# Shaping a minibinder against a wheat glutaredoxin

The target is a glutaredoxin domain-containing protein from wheat (Triticum), and the sequence used here may cover just one domain.

Target sequence: MARLVSSSLVRGLVRSCRAPSTAENPVIIFMKGYPEAPRCGFSALAVKVLQQYGVSITARDILTNMKLKESVKAYSNWPTFPQIFINGEFVGGSDIILSMHQKGELKGLLGDSAQKGEQDSAQ

Its site combines loop residues K32, P38, R39 and C40, a helical stretch from G41 to Q52, and a second helical patch at D95, L98, H101 and Q102. The binder has 68 residues and faces the site with helices 2 and 3.

Starting binder: LEAFLEYMRKAFGNDDKFDSAFLMVIQYLERELGEKASIDLLIEIHNEAMKERREYRAAVEKEKAANQ

Structure prediction before any mutation:
């Protein structure tokens, strides 16, 4: 019962961030805790990196919602948290986000909403 | 940086403790430095600690194999 509903809930959350009318919220992170009170260093760092781009971030705490935690793991087929979705697509966990940020690839992935986040071509 | 790495080294052997130690380092830096606790500094600490942790875990596994 709850698992089928929870899977539909996760799909809805991810798609609402991806919908064309929600360009200001292209990112959803499922994390341990909240951006203002993280419970995990990896979650804390991942969300801080994403915040560097000036985009709005939808954050969901999976520690207080076991059904959400299970549903997200099933949806992404990924066993750990944080899990970051950008434009409705699963991107990865903290290690991937950090690597993309350091390589300058994350700005391109965030698209139009973050074009100036780490743009160096105008120097 | 070294002081934070020294603190995190105590937790290299346990995934949950390492994660908690890293969170404490982040929170400490934000409290003491405010906005001067740049994301690049936090990433550097993370990357160096992960490098040392991989080396630590590899050494522990070899030591366990030799002692078994």
């Amino acid at each position: 019962m709850a698992r089928l509903v929870s899977s539909s809930l996760v799909r809805g959350l991810v798609r609402s961030c991806r919908a064309p009318s929600t360009a200001e919220n292209p990112v959803i992170i499922f994390m341990k805790g909240y951006p203002e009170a993280p419970r995990c260093g990896f979650s804390a760092l991942a969300v801080k990196v994403l915040q560097q781009y000036g985009v709005s971030i939808t954050a969901r705490d999976i520690l207080t919602n076991m059904k959400l935690k299970e549903s997200v793991k099933a949806y992404s087929n990924w066993p750990t948290f944080p899990q970051i979705f950008i434009n409705g697509e699963f991107v990865g966990g903290s290690d991937i986000i950090l690597s993309m940020h350091q390589k300058g690839e994350l700005k391109g992935l965030l698209g139009d909403s973050a074009q100036k986040g780490e743009q160096d071509s105008a120097q | 940086l070294e002081a934070f790495l020294e603190y995190m080294r105590k937790a290299f052997g346990n995934d949950d403790k390492f994660d908690s130690a890293f969170l404490m380092v982040i929170q400490y830096l934000e409290r003491e430095l405010g906005e001067k606790a740049s994301i690049d500094l936090l990433i550097e600490i993370h990357n160096e600690a992960m490098k040392e942790r991989r080396e630590y875990r590899a050494a522990v596994e070899k030591e366990k194999a030799a002692n078994q």

All structures here are computed, and every outcome is a prediction from the modelled interface, not a measurement. Each round alters the baseline, meaning the best design so far. Changes are always to the binder, and target residues are labelled as such.

## Helix 2 and the neighboring loop

The first round makes F22->P, replacing a ring that rests on target G41 and L45. With proline present, predicted binding appears diminished. The model finds no reliable placement, plausibly because proline both removes the ring and disrupts the helix backbone.

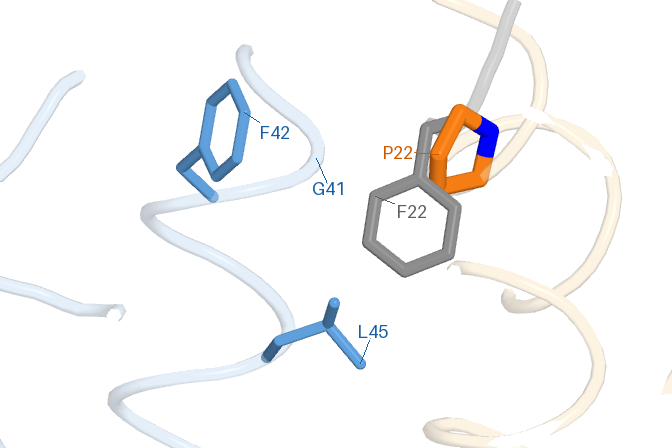
F22->P near target G41, F42 and L45, with the old side chain gray, the new one orange and target residues blue. Throughout, dashed lines are the polar contacts of just the one model drawn; the text counts only contacts that most of the models share.

Next, I26->V trims a side chain touching target G41 and K48. The valine form is predicted to perform better and becomes the baseline. It keeps both contacts, while binder I39 and I43 lose target V49, and binder H46 loses target L45. The smaller side chain may let the helices settle differently, though the contacts offer no clear explanation.

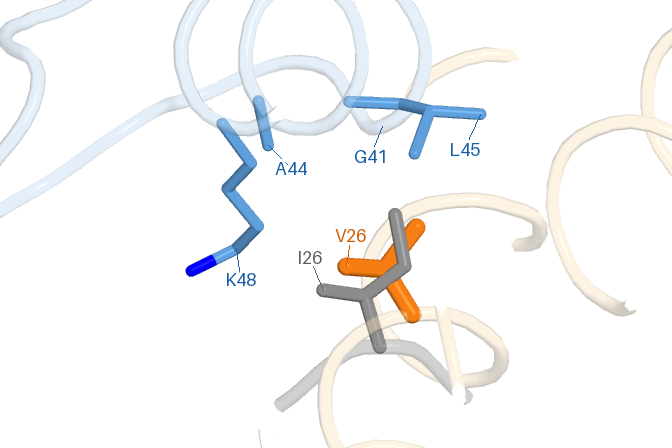
I26->V beside target G41, A44, L45 and K48.

K36->E reverses the charge of a loop residue that grazes target Q52. The computed verdict is essentially no change, so the baseline stays. Glutamate makes the same marginal contact, suggesting that charge matters little here.

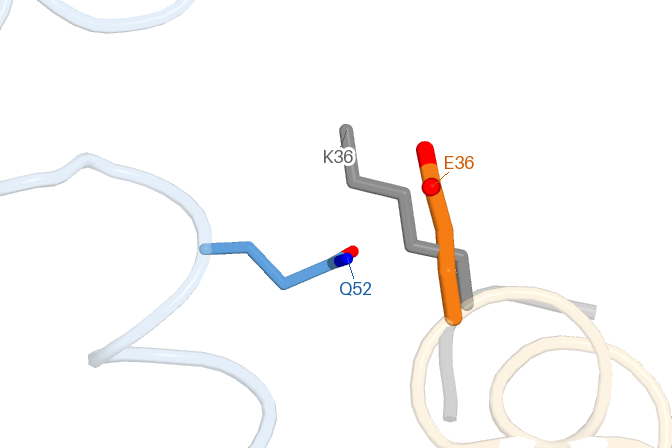
K36->E near target Q52.

Then comes D19->E/K36->E/L42->T/K64->R. D19 forms a salt bridge with target K32, touches target C40 and shares a backbone hydrogen bond with target G41. K36 grazes target Q52, L42 meets target L45, and K64 has no stable partner. Modelled binding appears enhanced, and all four changes carry forward. E19 keeps the aspartate's interactions and adds target F42, T42 still meets target L45, and binder H46 loses a contact with target D95. Glutamate's extra reach may help, but this round cannot assign the credit.

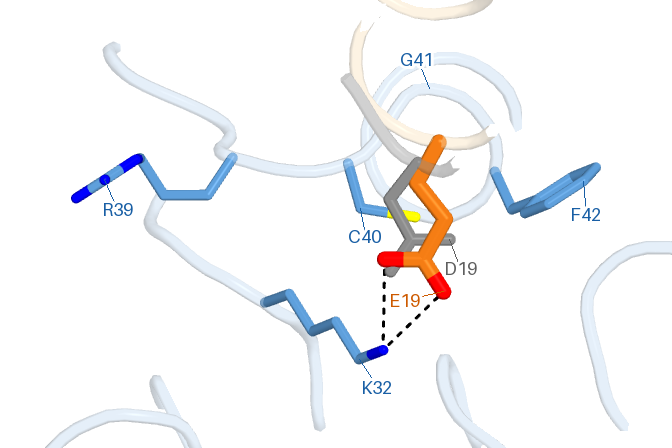
D19->E among target K32, R39, C40, G41 and F42.

L23->I alters a leucine nestled against target P38, R39, C40 and G41. This form is predicted to perform far worse than the baseline. Isoleucine retains three of those partners but loses target P38. The two side chains are isomers, so shape is the likely issue: branching nearer the backbone seems to suit this loop poorly.

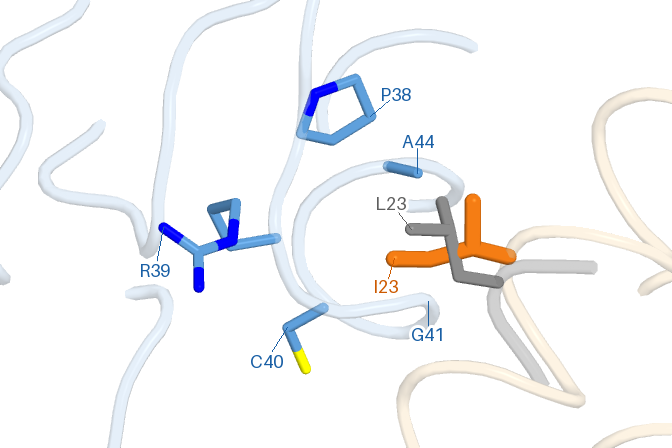
L23->I against target P38, R39, C40, G41 and A44.

F18->I replaces a ring lying against target F42. The computed verdict is impairment. Isoleucine still reaches that residue, but probably offers it a less suitable surface than a flat aromatic ring does.

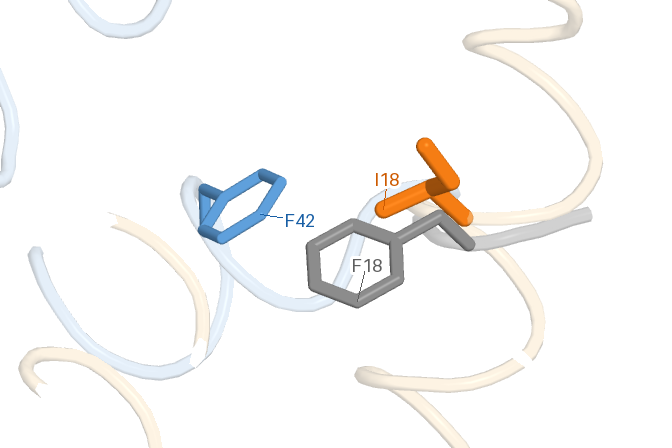
F18->I beside target F42.

## Across the helical face

E35->K/I39->L/I43->D/H46->F centers on helix 3. E35 skims target Q51 and Q52, and I39 meets target K48 and Q52. I43 sits against target L45, L98 and Q102, while H46 touches target F42, L45 and L98 and hydrogen-bonds to target D95. Predicted binding appears sharply diminished, with no dependable docking. Placing a charge among leucines and removing a hydrogen bond are both plausible costs, though neither is tested alone.

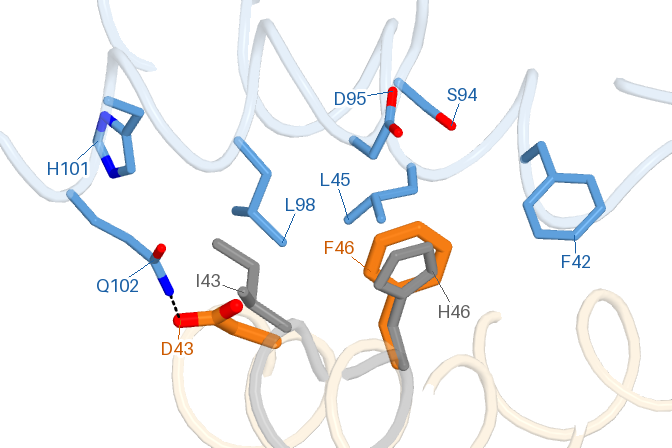
H46->F and I43->D near target F42, L45, D95, L98 and Q102.

In F22->L/L23->F/E30->A/D40->N, the outgoing F22 covers target G41, F42 and L45, and L23 fits the target's P38–G41 stretch. E30 forms a salt bridge with target K48, and D40 brushes target H101. The variant is predicted to fall far below the baseline, and its position on the target is uncertain. Reshaping two hydrophobic contacts while deleting a charge pair may be too disruptive.

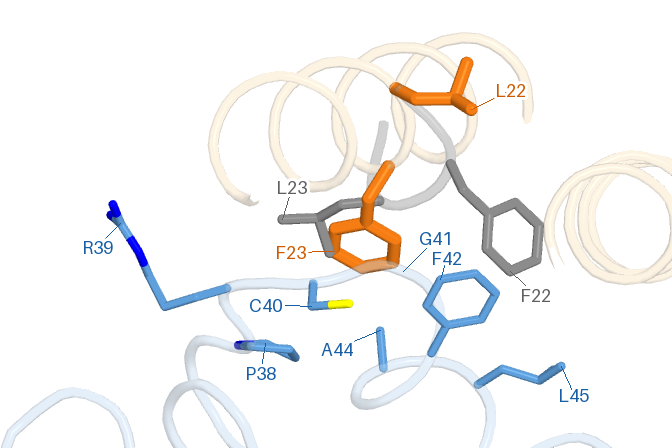
L23->F and F22->L along target P38, R39, C40, G41, F42 and L45.

## Helix 1 and the interface rim

K10->R changes a helix 1 residue with no lasting target contact. The expected effect on binding is negligible, and the baseline stands. Arginine preserves the charge and likewise finds no partner.

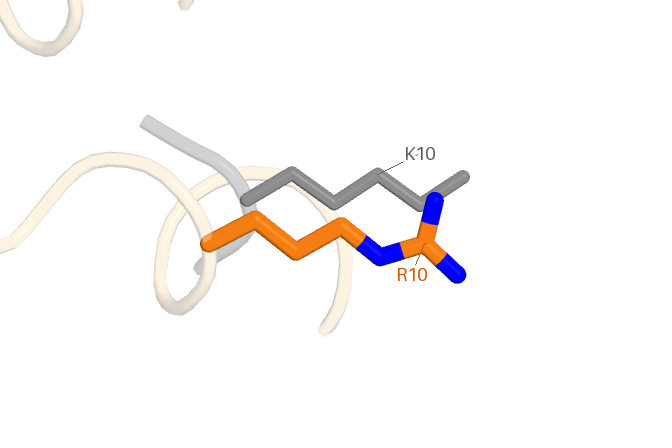
K10->R, with no target residue close enough to draw.

L23->A/E36->R/I39->M/D40->Y involves L23's fit along target P38–G41, I39's contacts with target K48 and Q52, and the light touches of E36 on target Q52 and D40 on target H101. Modelled binding appears greatly reduced, and no convincing complex emerges. Alanine probably leaves the target loop poorly covered, although the other changes may contribute.

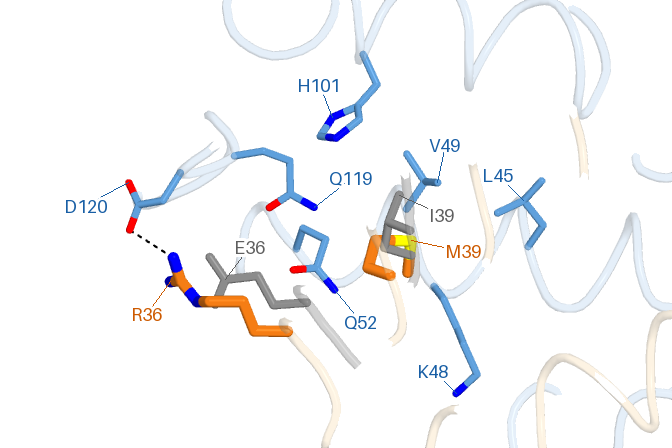
I39->M and E36->R near target L45, K48, V49, Q52 and H101.

## Around the target's loop

The next round makes E19->Q/Q27->L/E36->F/T42->V. E19 pairs with target K32 and lies along target C40–F42, and T42 meets target L45. Q27 and E36 only skim target P38 and Q52, respectively. This form is predicted to perform far worse than the baseline, without a trustworthy placement. Neutral glutamine cannot form the salt bridge, which is one possible cause among several.

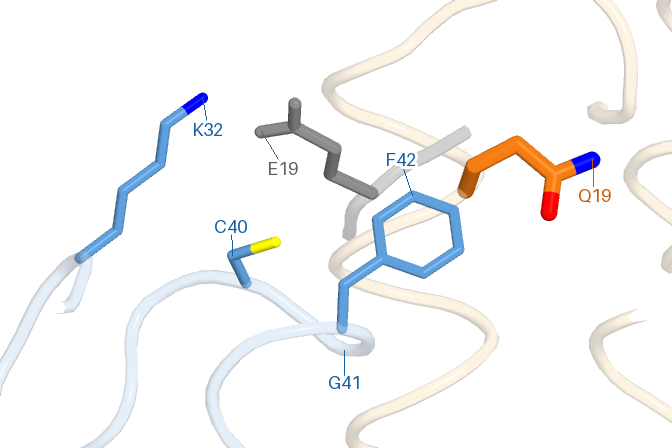
E19->Q, overlaid on the earlier design's pose, near target K32, C40, G41 and F42.

E19->D shortens that same partner of target K32 and C40–F42 while keeping its charge. The computed verdict is impairment. Aspartate retains the salt bridge and touches target C40 and F42, but the backbone hydrogen bond to target G41 disappears. Aspartate made that bond in an earlier design, so glutamate's advantage may lie in accommodating both interactions in the present setting.

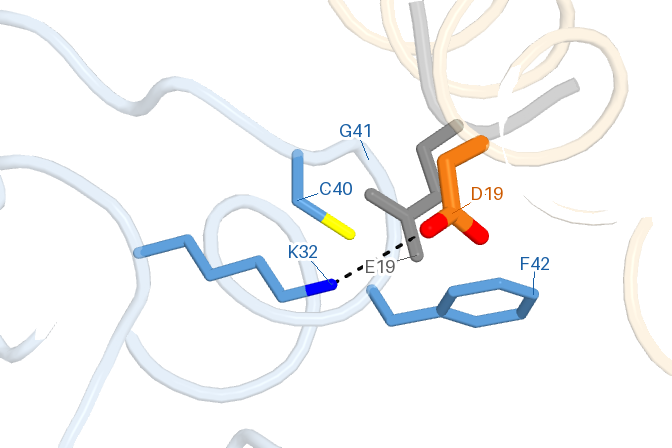
E19->D beside target K32, C40, G41 and F42.

Q27->R changes a residue at the fringe of target P38. Predicted binding appears about the same, and the baseline is kept. Arginine stays just as peripheral, so its charge probably has little to act on.

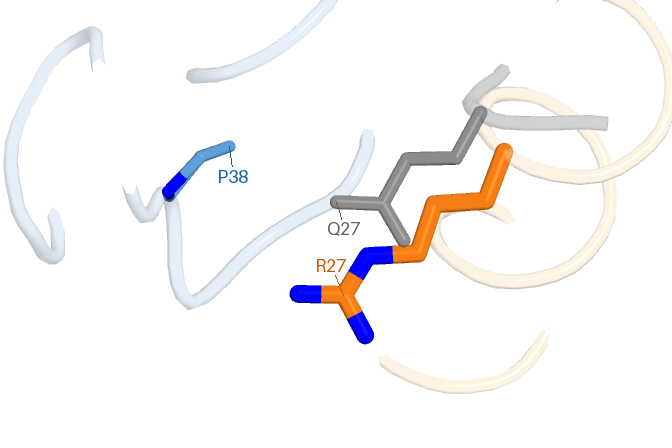
Q27->R near target P38.

## The central contacts and their surroundings

F22->L/E30->Q/E36->D/I43->P affects F22 on target G41, F42 and L45, and E30's salt bridge to target K48. It also alters E36, near target Q52, and I43, against target L45, L98 and Q102. The variant is predicted to do far worse than the baseline, and the model cannot place it reliably. Proline may distort helix 3, on top of the lost ring and charge in helix 2.

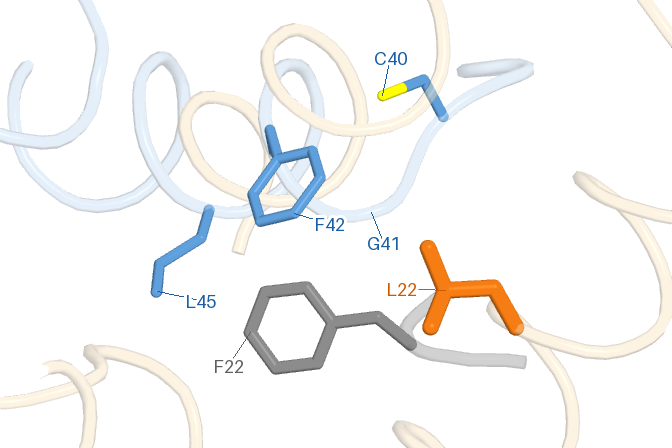
F22->L, overlaid on the earlier design's pose, near target C40, G41, F42 and L45.

In L1->Q/A3->E/E35->P/A59->R, only E35 starts with any regular contact, lightly brushing target Q51 and Q52. The computed verdict is improvement, and this becomes the baseline. P35 grazes just target Q52, and the other three remain unengaged. Proline might stiffen the loop and the polar residues might suit solvent exposure, but the contacts do not explain the gain.

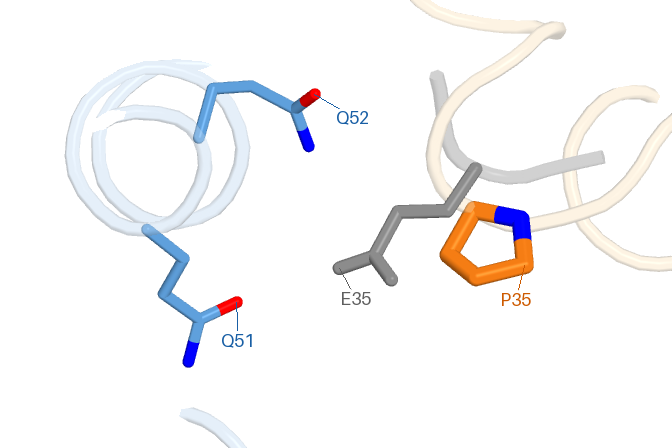
E35->P near target Q51 and Q52.

L23->K/E30->Q/E36->H/N47->S replaces the leucine on target P38–G41, the salt-bridge partner of target K48, a residue skimming target Q52, and an asparagine hydrogen-bonded to target Q102. Predicted binding appears severely diminished, with no credible arrangement of the pair. Lysine near target R39 could be unfavorable, as could disturbing the two polar links.

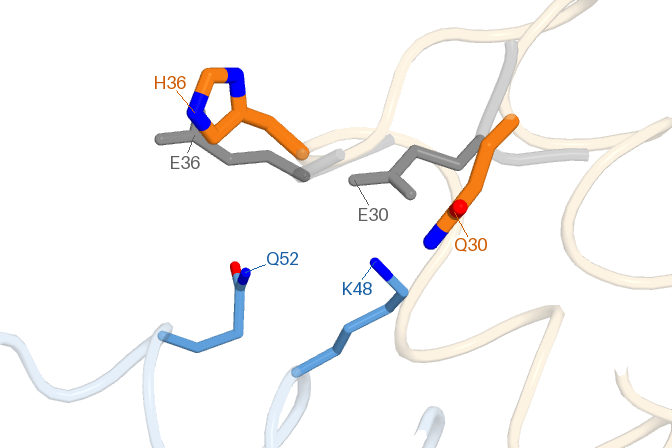
E36->H and E30->Q, overlaid on the earlier design's pose, near target K48 and Q52.

E19->Y/E36->D/D40->E/I43->T alters E19 at target K32 and C40–F42, I43 at target L45, L98 and Q102, and the faint contacts of E36 and D40 with target Q52 and H101. This form is predicted to perform far below the baseline, and its docking is unresolved. Losing the charge at 19 and hydrophobic surface at 43 could each contribute.

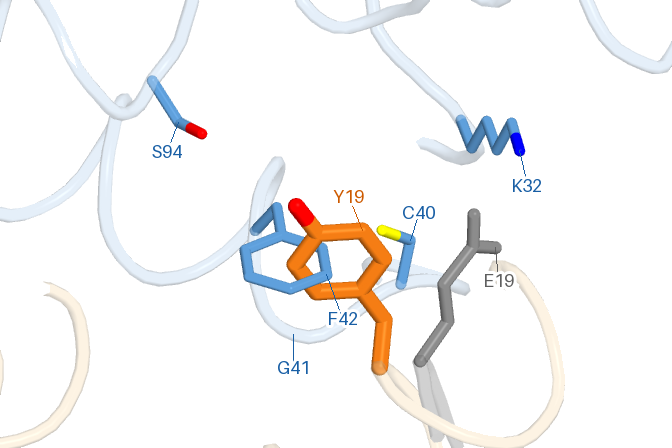
E19->Y, overlaid on the earlier design's pose, near target K32, C40, G41 and F42.

F4->H changes a helix 1 ring that has no consistent target contact. The computed verdict is improvement, and the change is kept. Histidine makes no steady contact either, so any benefit is presumably indirect.

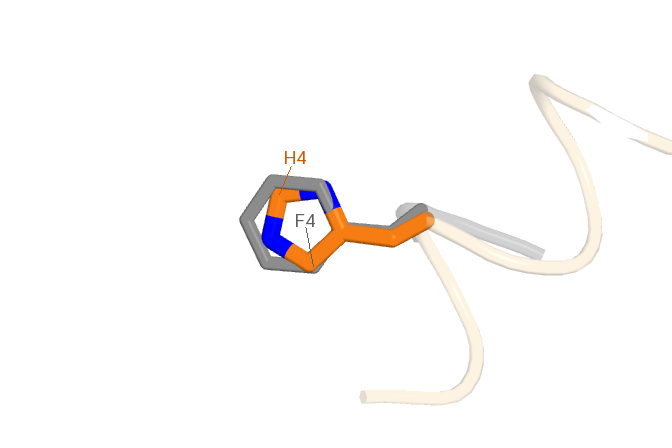
F4->H, with no target residue within drawing range.

## What this target wants

That last variant is the best overall, with a confidently modelled interface and a far better predicted result than the start. It carries L1->Q/A3->E/F4->H/D19->E/I26->V/E35->P/K36->E/L42->T/A59->R/K64->R.

Final binder: QEEHLEYMRKAFGNDDKFESAFLMVVQYLERELGPEASIDLTIEIHNEAMKERREYRARVEKERAANQ

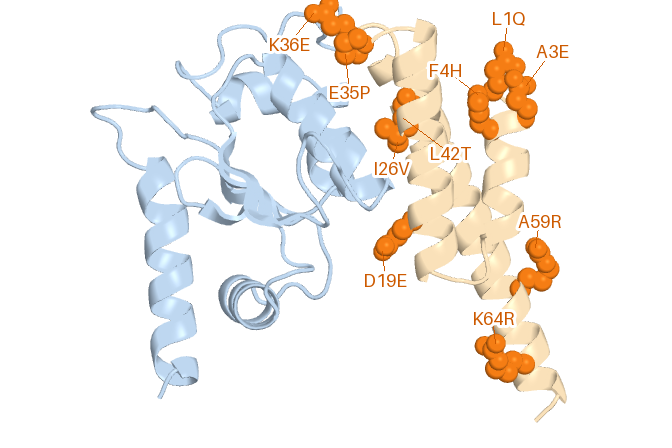
The final complex, with the target pale blue, the binder pale orange and side chains that differ from the start shown as orange spheres.

The predictions favor a closely fitted helix 2. Single changes support aromatic F18 against target F42, the long acidic E19 pairing with target K32, leucine at 23 along target P38–G41, and compact V26 beside target K48. F22 covers target G41, F42 and L45, though only proline was tried there in isolation.

The remaining contacts are less directly tested. Acidic E30 pairs with target K48. On helix 3, hydrophobic I39 meets target K48, V49 and Q52, while I43, M50 and the small T42 together cover the target's F42, L45 and L98 patch. H46 and N47 supply hydrogen bonds to target D95 and Q102.

Binder positions 10, 27 and 36 tolerate the single swaps tried. The predictions argue against proline within the contacting helices, isoleucine at 18 or 23, and combinations that remove the acids at 19 or 30 or make position 43 polar.